# Shaping a minibinder against a DUF4279 protein

The target is a DUF4279 domain-containing protein from Photobacterium leiognathi.

Target sequence: METTYITVDLELHADQPFYTLLSFLNQKYQGTEIYPPDQYHSQWMANISFTDHSSANRCLKIHCKWLESMPEDVRKEWNNISHKVMNVGYNTSSTHQAFIEQIKPSVIKQLSNLALGFAFTLYPIELED

Starting binder: RRRRGRGARILSEIPETFPGGLRVYLRIAVASPEEEERAPRYRITPVLDAEVEILTITVVPLR

The two are predicted to dock like this:
Amino acid sequence: METTYITVDLELHADQPFYTLLSFLNQKYQGTEIYPPDQYHSQWMANISFTDHSSANRCLKIHCKWLESMPEDVRKEWNNISHKVMNVGYNTSSTHQAFIEQIKPSVIKQLSNLALGFAFTLYPIELED
Amino acid sequence: RRRRGRGARILSEIPETFPGGLRVYLRIAVASPEEEERAPRYRITPVLDAEVEILTITVVPLR
């Protein structure tokens, strides 16, 4: 099997709760929750899976465009989040020779405008036949 | 349809920072401890082209 795109996840970790941002996120991503620190994690955390697109570039573009629409009060909370990452996941196998992904300039600019990091994640496990 | 959404474990994470402040994280992850033992190794190379501003990520299996 060749390397294939799975999804993009937005990862948010912060030292403070971000309830104004959470309300904004729930306008488009119903059911988004934040989780308080506990004995295993020192930060407030949220994760949003974007499951509706066939490529990393298109998924990032659409969701970054919506995030760019956040109003000023939401943006202030967004700016205080210490870990903001768009995590792009791929299934892969031990048998491919090489895989190349390219993230377009317009998407790179959107990531920068939102102060988002970009994570590229491989899930390399295949079941033997 | 996502198999990574079940508590996937990151085996490695290599951070890179590019001009303009873009932060990139290169990760290999598995869904379970059993998969960790069988996970192949990869070289993941990110390049941000200065002229066209495309981020190219190249993945090559090791061994």

All structures and binding outcomes here are computed predictions, with nothing measured in a laboratory.

## The binder's strands and N-terminal loop

What happens when the binder takes Arg3 to Ala in its N-terminal loop and Tyr42 to Ser in strand 3? The result is a large predicted loss, and the starting design remains the parent. Arg3 has no lasting contact, but Tyr42 lies against the target's Thr92, His96, Leu122 and Pro124 and hydrogen-bonds to the Ser93 backbone. The variant cannot be placed reliably. Losing the ring is the likelier cause, though the replacements are not separated.

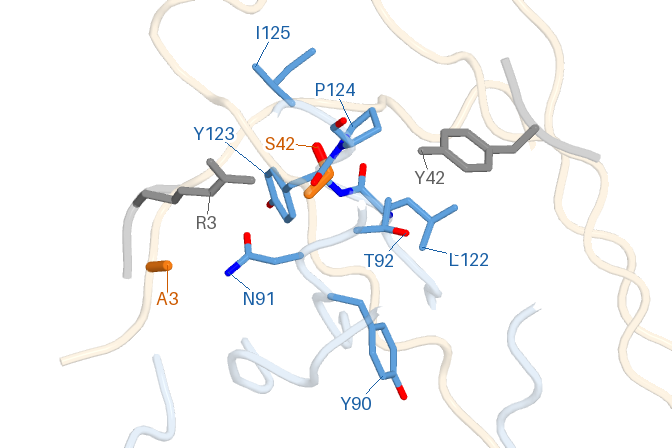
Tyr42 to Ser and Arg3 to Ala laid onto the parent's pose, with old side chains gray, new ones orange and target residues, including Thr92, Leu122 and Pro124, blue. Throughout, dashed lines are the polar contacts of just the one model drawn; the discussion ignores those that don't recur across predictions.

How about Arg2 to Pro in the loop, with Arg23 to Ile in strand 2? Predicted binding hardly moves, so the parent stays. Arg2 only grazes the target. Ile23 gives up arginine's hydrogen bond to the target's Ala115 backbone and its contact with Gly117, but keeps the main-chain bond to Phe118, which needs no particular side chain.

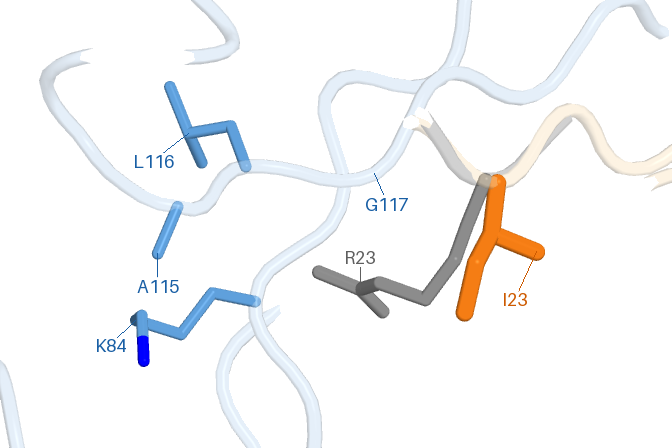
Arg23 to Ile beside target Lys84, Ala115, Leu116 and Gly117.

And if Arg2 to Pro comes with Ile57 to Val in strand 4? A large predicted loss follows, and the pair is dropped. Ile57 touches the target's Phe118 and Phe120, while the variant has no dependable pose. Since Pro2 is tolerated in the previous step, suspicion falls on valine, one carbon smaller, at least in this parent.

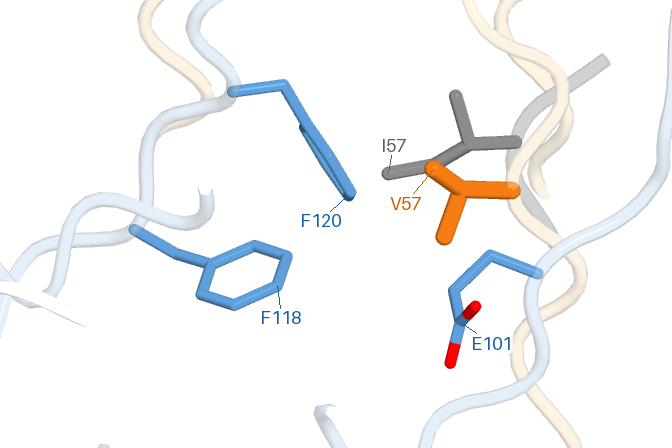
Ile57 to Val with target Glu101, Phe118 and Phe120.

## The helix and the interface margins

What comes of Glu35 to Ile in the helix and Glu53 to Arg in strand 4? They bring a predicted gain and form the new parent. Glu35 merely brushes the target's Ile125, whereas Ile35 rests on Pro124, a plausible match of nonpolar surfaces. Position 53 stays peripheral. The binder's Ala8, Arg38 and Ala39 also gain contacts as Arg4 leaves target Tyr123, and neither replacement can claim sole credit.

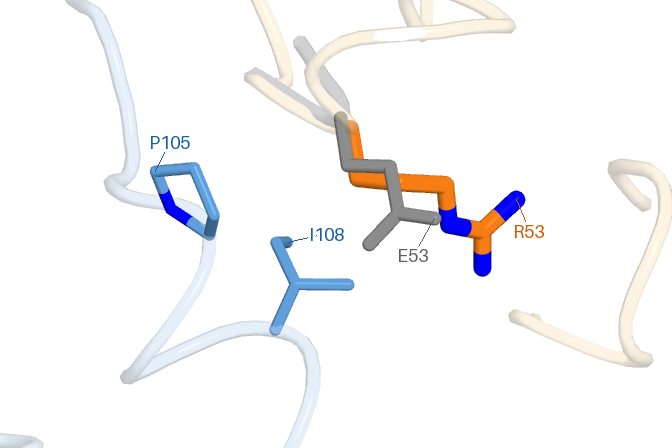
Glu53 to Arg near target Pro105 and Ile108.

Where do Gly5 to Gln in the loop and Leu26 to Thr in strand 2 lead? To a predicted gain, so both are carried forward. Glycine scarcely reaches the target's Tyr123, while glutamine lies against it and hydrogen-bonds to Asn91. Position 26 only skims target Phe120 either way. Elsewhere, binder Arg4 forms a salt bridge with target Asp9 and binder Leu22 reaches target Leu111, while a few other contacts lapse. The gain could have several sources.

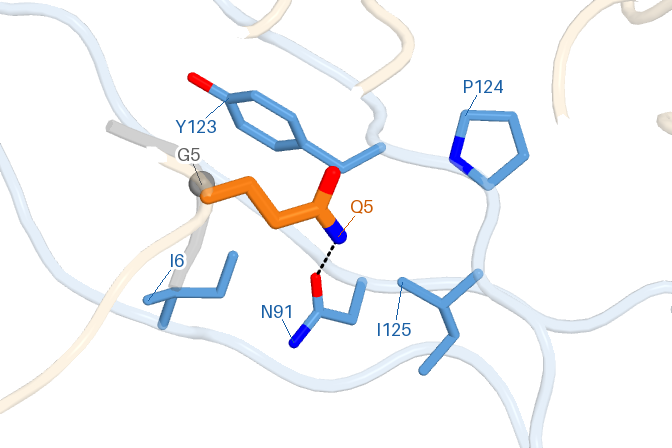
Gly5 to Gln among target residues including Asn91 and Tyr123.

## The paired strands

How does this parent take Arg23 to Ile together with Ile57 to Val? The prediction is essentially level, and neither is kept. Ile23 again holds only its main-chain bond. Val57 loses the target's Phe118 but retains Phe120 and the backbone bond to Glu101. The binder's Val24 and Val59 pick up target Phe118 and Leu122, respectively, which may compensate.

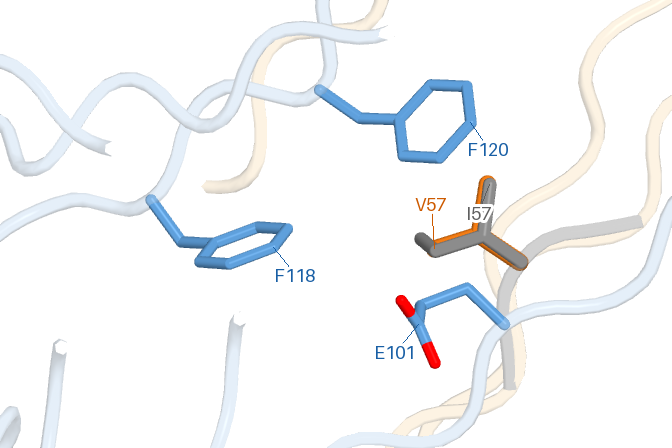
Ile57 to Val facing target Glu101, Phe118 and Phe120.

What about Leu55 to Val and Pro61 to Ala, both in strand 4? This step gives a predicted loss and is discarded. Val55 keeps the target's Ile108 and the backbone bond to Ile103, but lacks leucine's packing against Ile103 and Phe118. Ala61 loses proline's contacts with target His96 and Gln97. Either smaller side chain could be leaving too much surface uncovered.

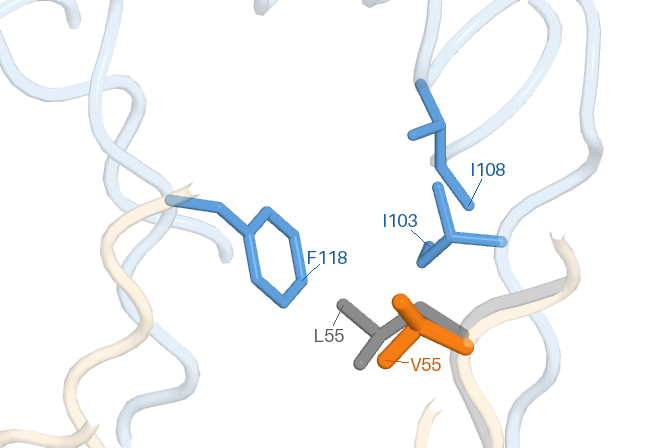
Leu55 to Val with target Ile103, Ile108 and Phe118.

## Around the N-terminal loop

What do two loop replacements, Gln5 to Met and Pro40 to Ala, do? They leave predicted binding much as it is, and the parent stands. Methionine lacks the amide for bonding to the target's Asn91 and leans on Thr121 instead, while Ala40 still meets target Ser94. Binder Arg6 takes over the salt bridge to target Asp9, suggesting an adaptable loop.

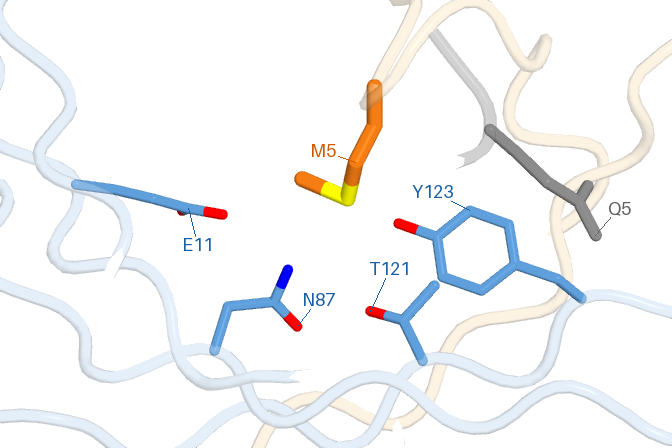
Gln5 to Met near target Thr121 and Tyr123, with the parent laid onto the new pose.

How do Arg4 to Leu and Arg23 to Val fare? Neither gain nor loss is predicted, so the parent is unchanged. Leu4 trades the salt bridge for packing against the target's Ile6, Thr7, Asp9, Gly89 and Tyr123, perhaps an even exchange. Val23, like isoleucine, preserves the backbone bond to target Phe118.

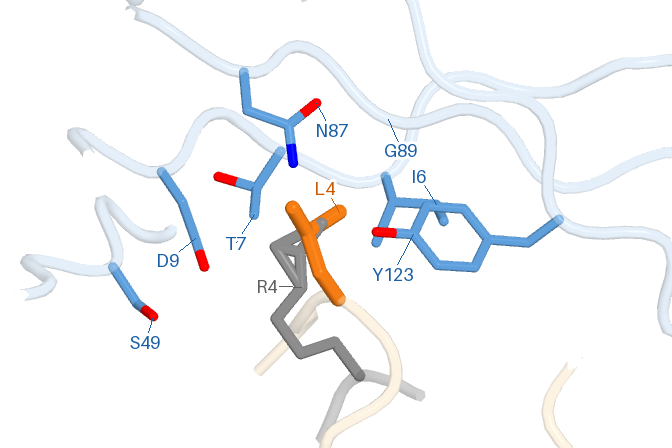
Arg4 to Leu among target residues including Ile6, Thr7, Asp9 and Tyr123.

And Arg4 to Tyr, paired with Leu22 to His in strand 2? The prediction holds steady, and the pair is set aside. Tyr4 finds no stable partner, and His22 only brushes the target's Ile108 and Ser112, where leucine sits against Ile108 and Leu111. New hydrogen bonds from binder Gln5 to target Glu11 and Asn47 may offset this.

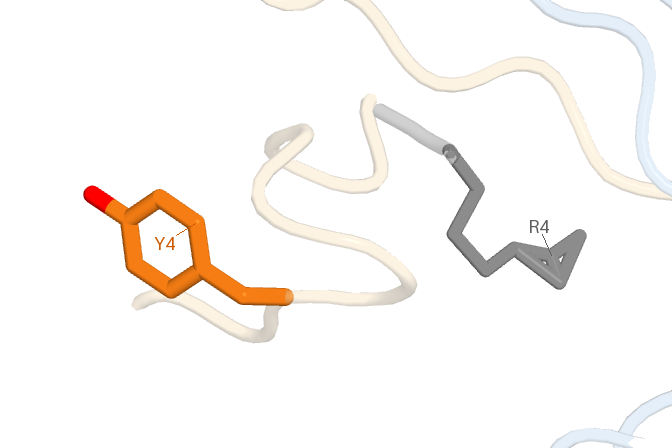
Arg4 to Tyr, with the parent laid onto the new pose and no target residue near enough to draw.

What follows from Gln5 to Gly and Arg53 to Gly? There is no appreciable predicted change, and the parent stays. Gly5 loses the hydrogen bond to the target's Asn91, position 53 remains marginal, and binder Arg6 again takes over at target Asp9. Gln5 and Arg53 each arrive in a favorable step, yet neither appears essential. That hints at roles for Thr26 and Ile35 without proving them.

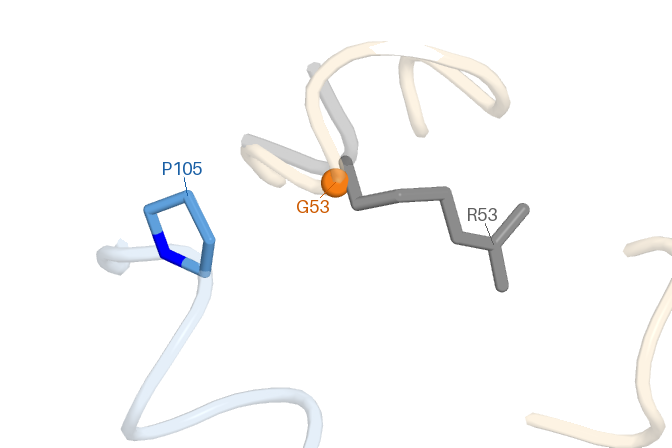
Arg53 to Gly beside target Pro105.

## Strands 2 and 4

What is the effect of Leu55 to His with Ile57 to Val? The predicted loss is large, and neither is adopted. Both backbone bonds survive, but both side chains lose the target's Phe118, and His55 also stops packing against Ile103. As this parent tolerates Val57 in another pairing, a polar histidine on this hydrophobic patch is the likelier problem, though the effects may combine.

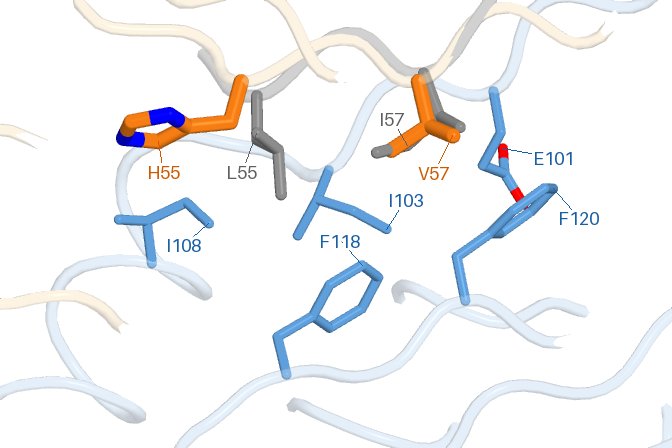
Leu55 to His and Ile57 to Val with target residues including Ile103, Ile108, Phe118 and Phe120.

How does the design respond to Leu22 to Arg and Arg27 to Ile in strand 2? It suffers a large predicted loss, leaving the parent in place. No trustworthy pose emerges, so only the old contacts offer clues. Arg22 puts a charge where leucine meets the target's Ile108 and Leu111, and Ile27 cannot make arginine's salt bridge to target Glu11. Either could be costly.

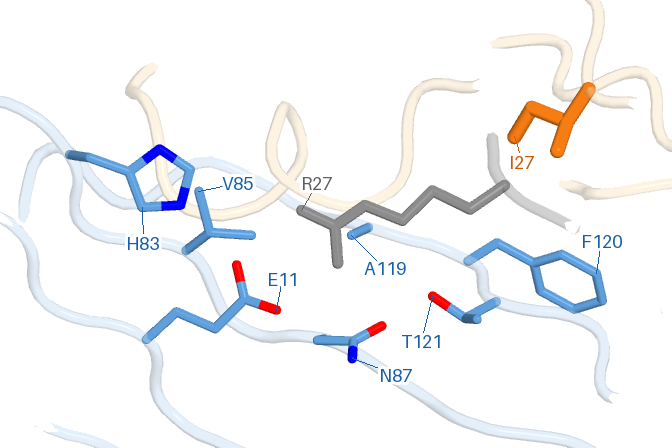
Arg27 to Ile laid onto the parent's pose, near target Glu11, Ala119 and Thr121.

What do Arg2 to Pro and Ile57 to Val do on the current parent? This time predicted binding is about the same, and the parent is retained. Pro2 makes no lasting contact, and Val57 again keeps the target's Phe120 while losing Phe118. The same pair is very damaging in the starting design, so the replacements adopted since seem to provide some tolerance, though the contacts do not show how.

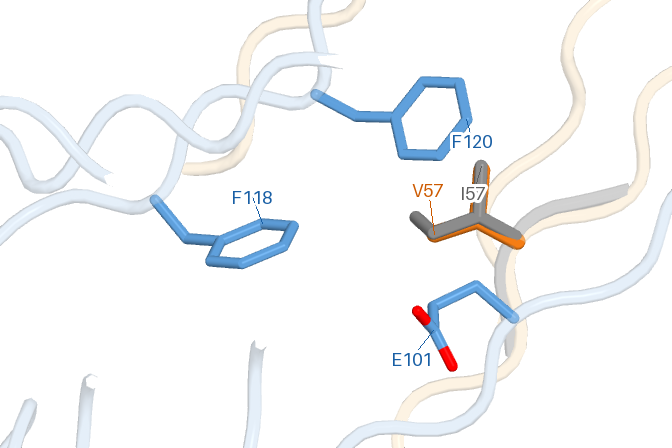
Ile57 to Val alongside target Glu101, Phe118 and Phe120.

What about the strand 2 neighbors, Val24 to Thr and Tyr25 to Gly? A large predicted loss rules them out, and the variant's placement is uncertain. In the parent, Val24 only grazes the target's Phe118, while Tyr25 covers target Val85 and Ala119 and bonds through its backbone to Phe118 and Phe120. Glycine removes the ring and tends to destabilize strands, making it the stronger suspect, although Thr24 may contribute.

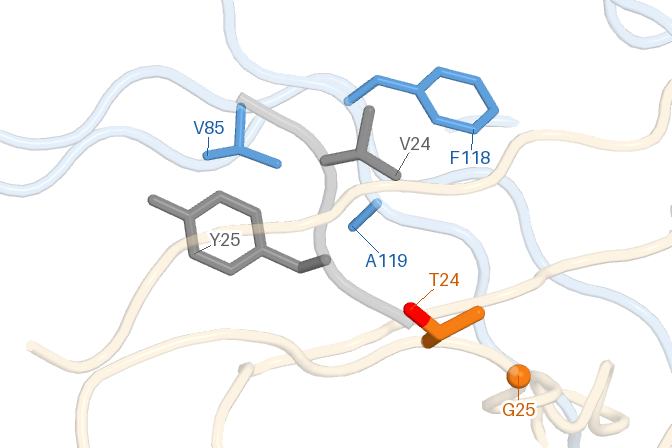
Val24 to Thr and Tyr25 to Gly laid onto the parent's pose, with target Val85, Phe118 and Ala119.

Where do Arg4 to Val and Arg27 to Tyr leave the design? With a predicted loss, so they are not kept. Tyr27 preserves the backbone bonds and the contacts with the target's Ala119 and Thr121, but the salt bridges to target Glu11 and Asp9 both vanish, along with some loop packing. Other replacements of Arg4 are tolerated, which points tentatively to Arg27.

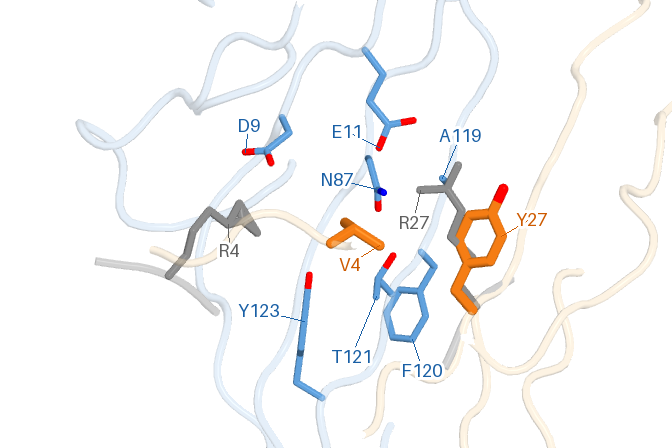
Arg4 to Val and Arg27 to Tyr with target residues including Asp9, Glu11 and Thr121.

## The whole interface

The best design carries Gly5 to Gln, Leu26 to Thr, Glu35 to Ile and Glu53 to Arg. It shows a large predicted gain over the start, with a confidently modelled interface.

Final binder: RRRRQRGARILSEIPETFPGGLRVYTRIAVASPEIEERAPRYRITPVLDAEVRILTITVVPLR

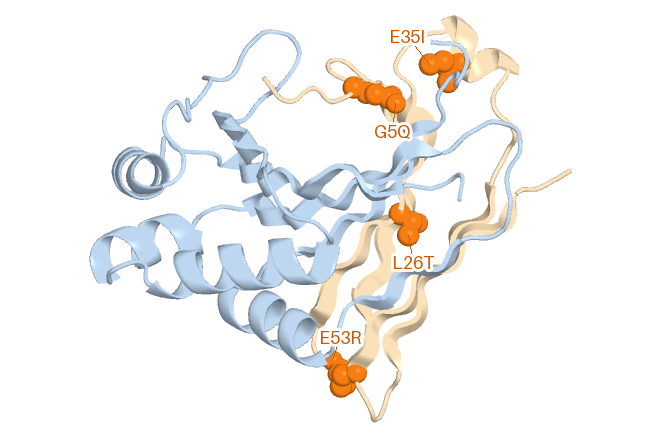
The final complex, with the target pale blue, the binder pale orange and side chains that differ from the start as orange spheres.

What does this target want from a binder? The predictions favor backbone pairing along two edges: binder strand 2 with the target's Phe118 to Leu122, and strand 4 with its Phe99 to Ile103. On that frame they favor hydrophobic side chains at binder positions 55 and 57, aromatic rings at 25 and 42, and a positive charge at 27 facing target Glu11. A nonpolar residue at 35 and proline at 61 may also help. Because the replacements come in pairs, each preference is an inference.

Binder positions 4, 5, 23, 40 and 53 appear more forgiving. The changes to avoid are stripping the tyrosine rings, making Leu55 smaller or polar, removing the charge of Arg27, and possibly placing a charge at 22 against the target's hydrophobic Ile108 and Leu111.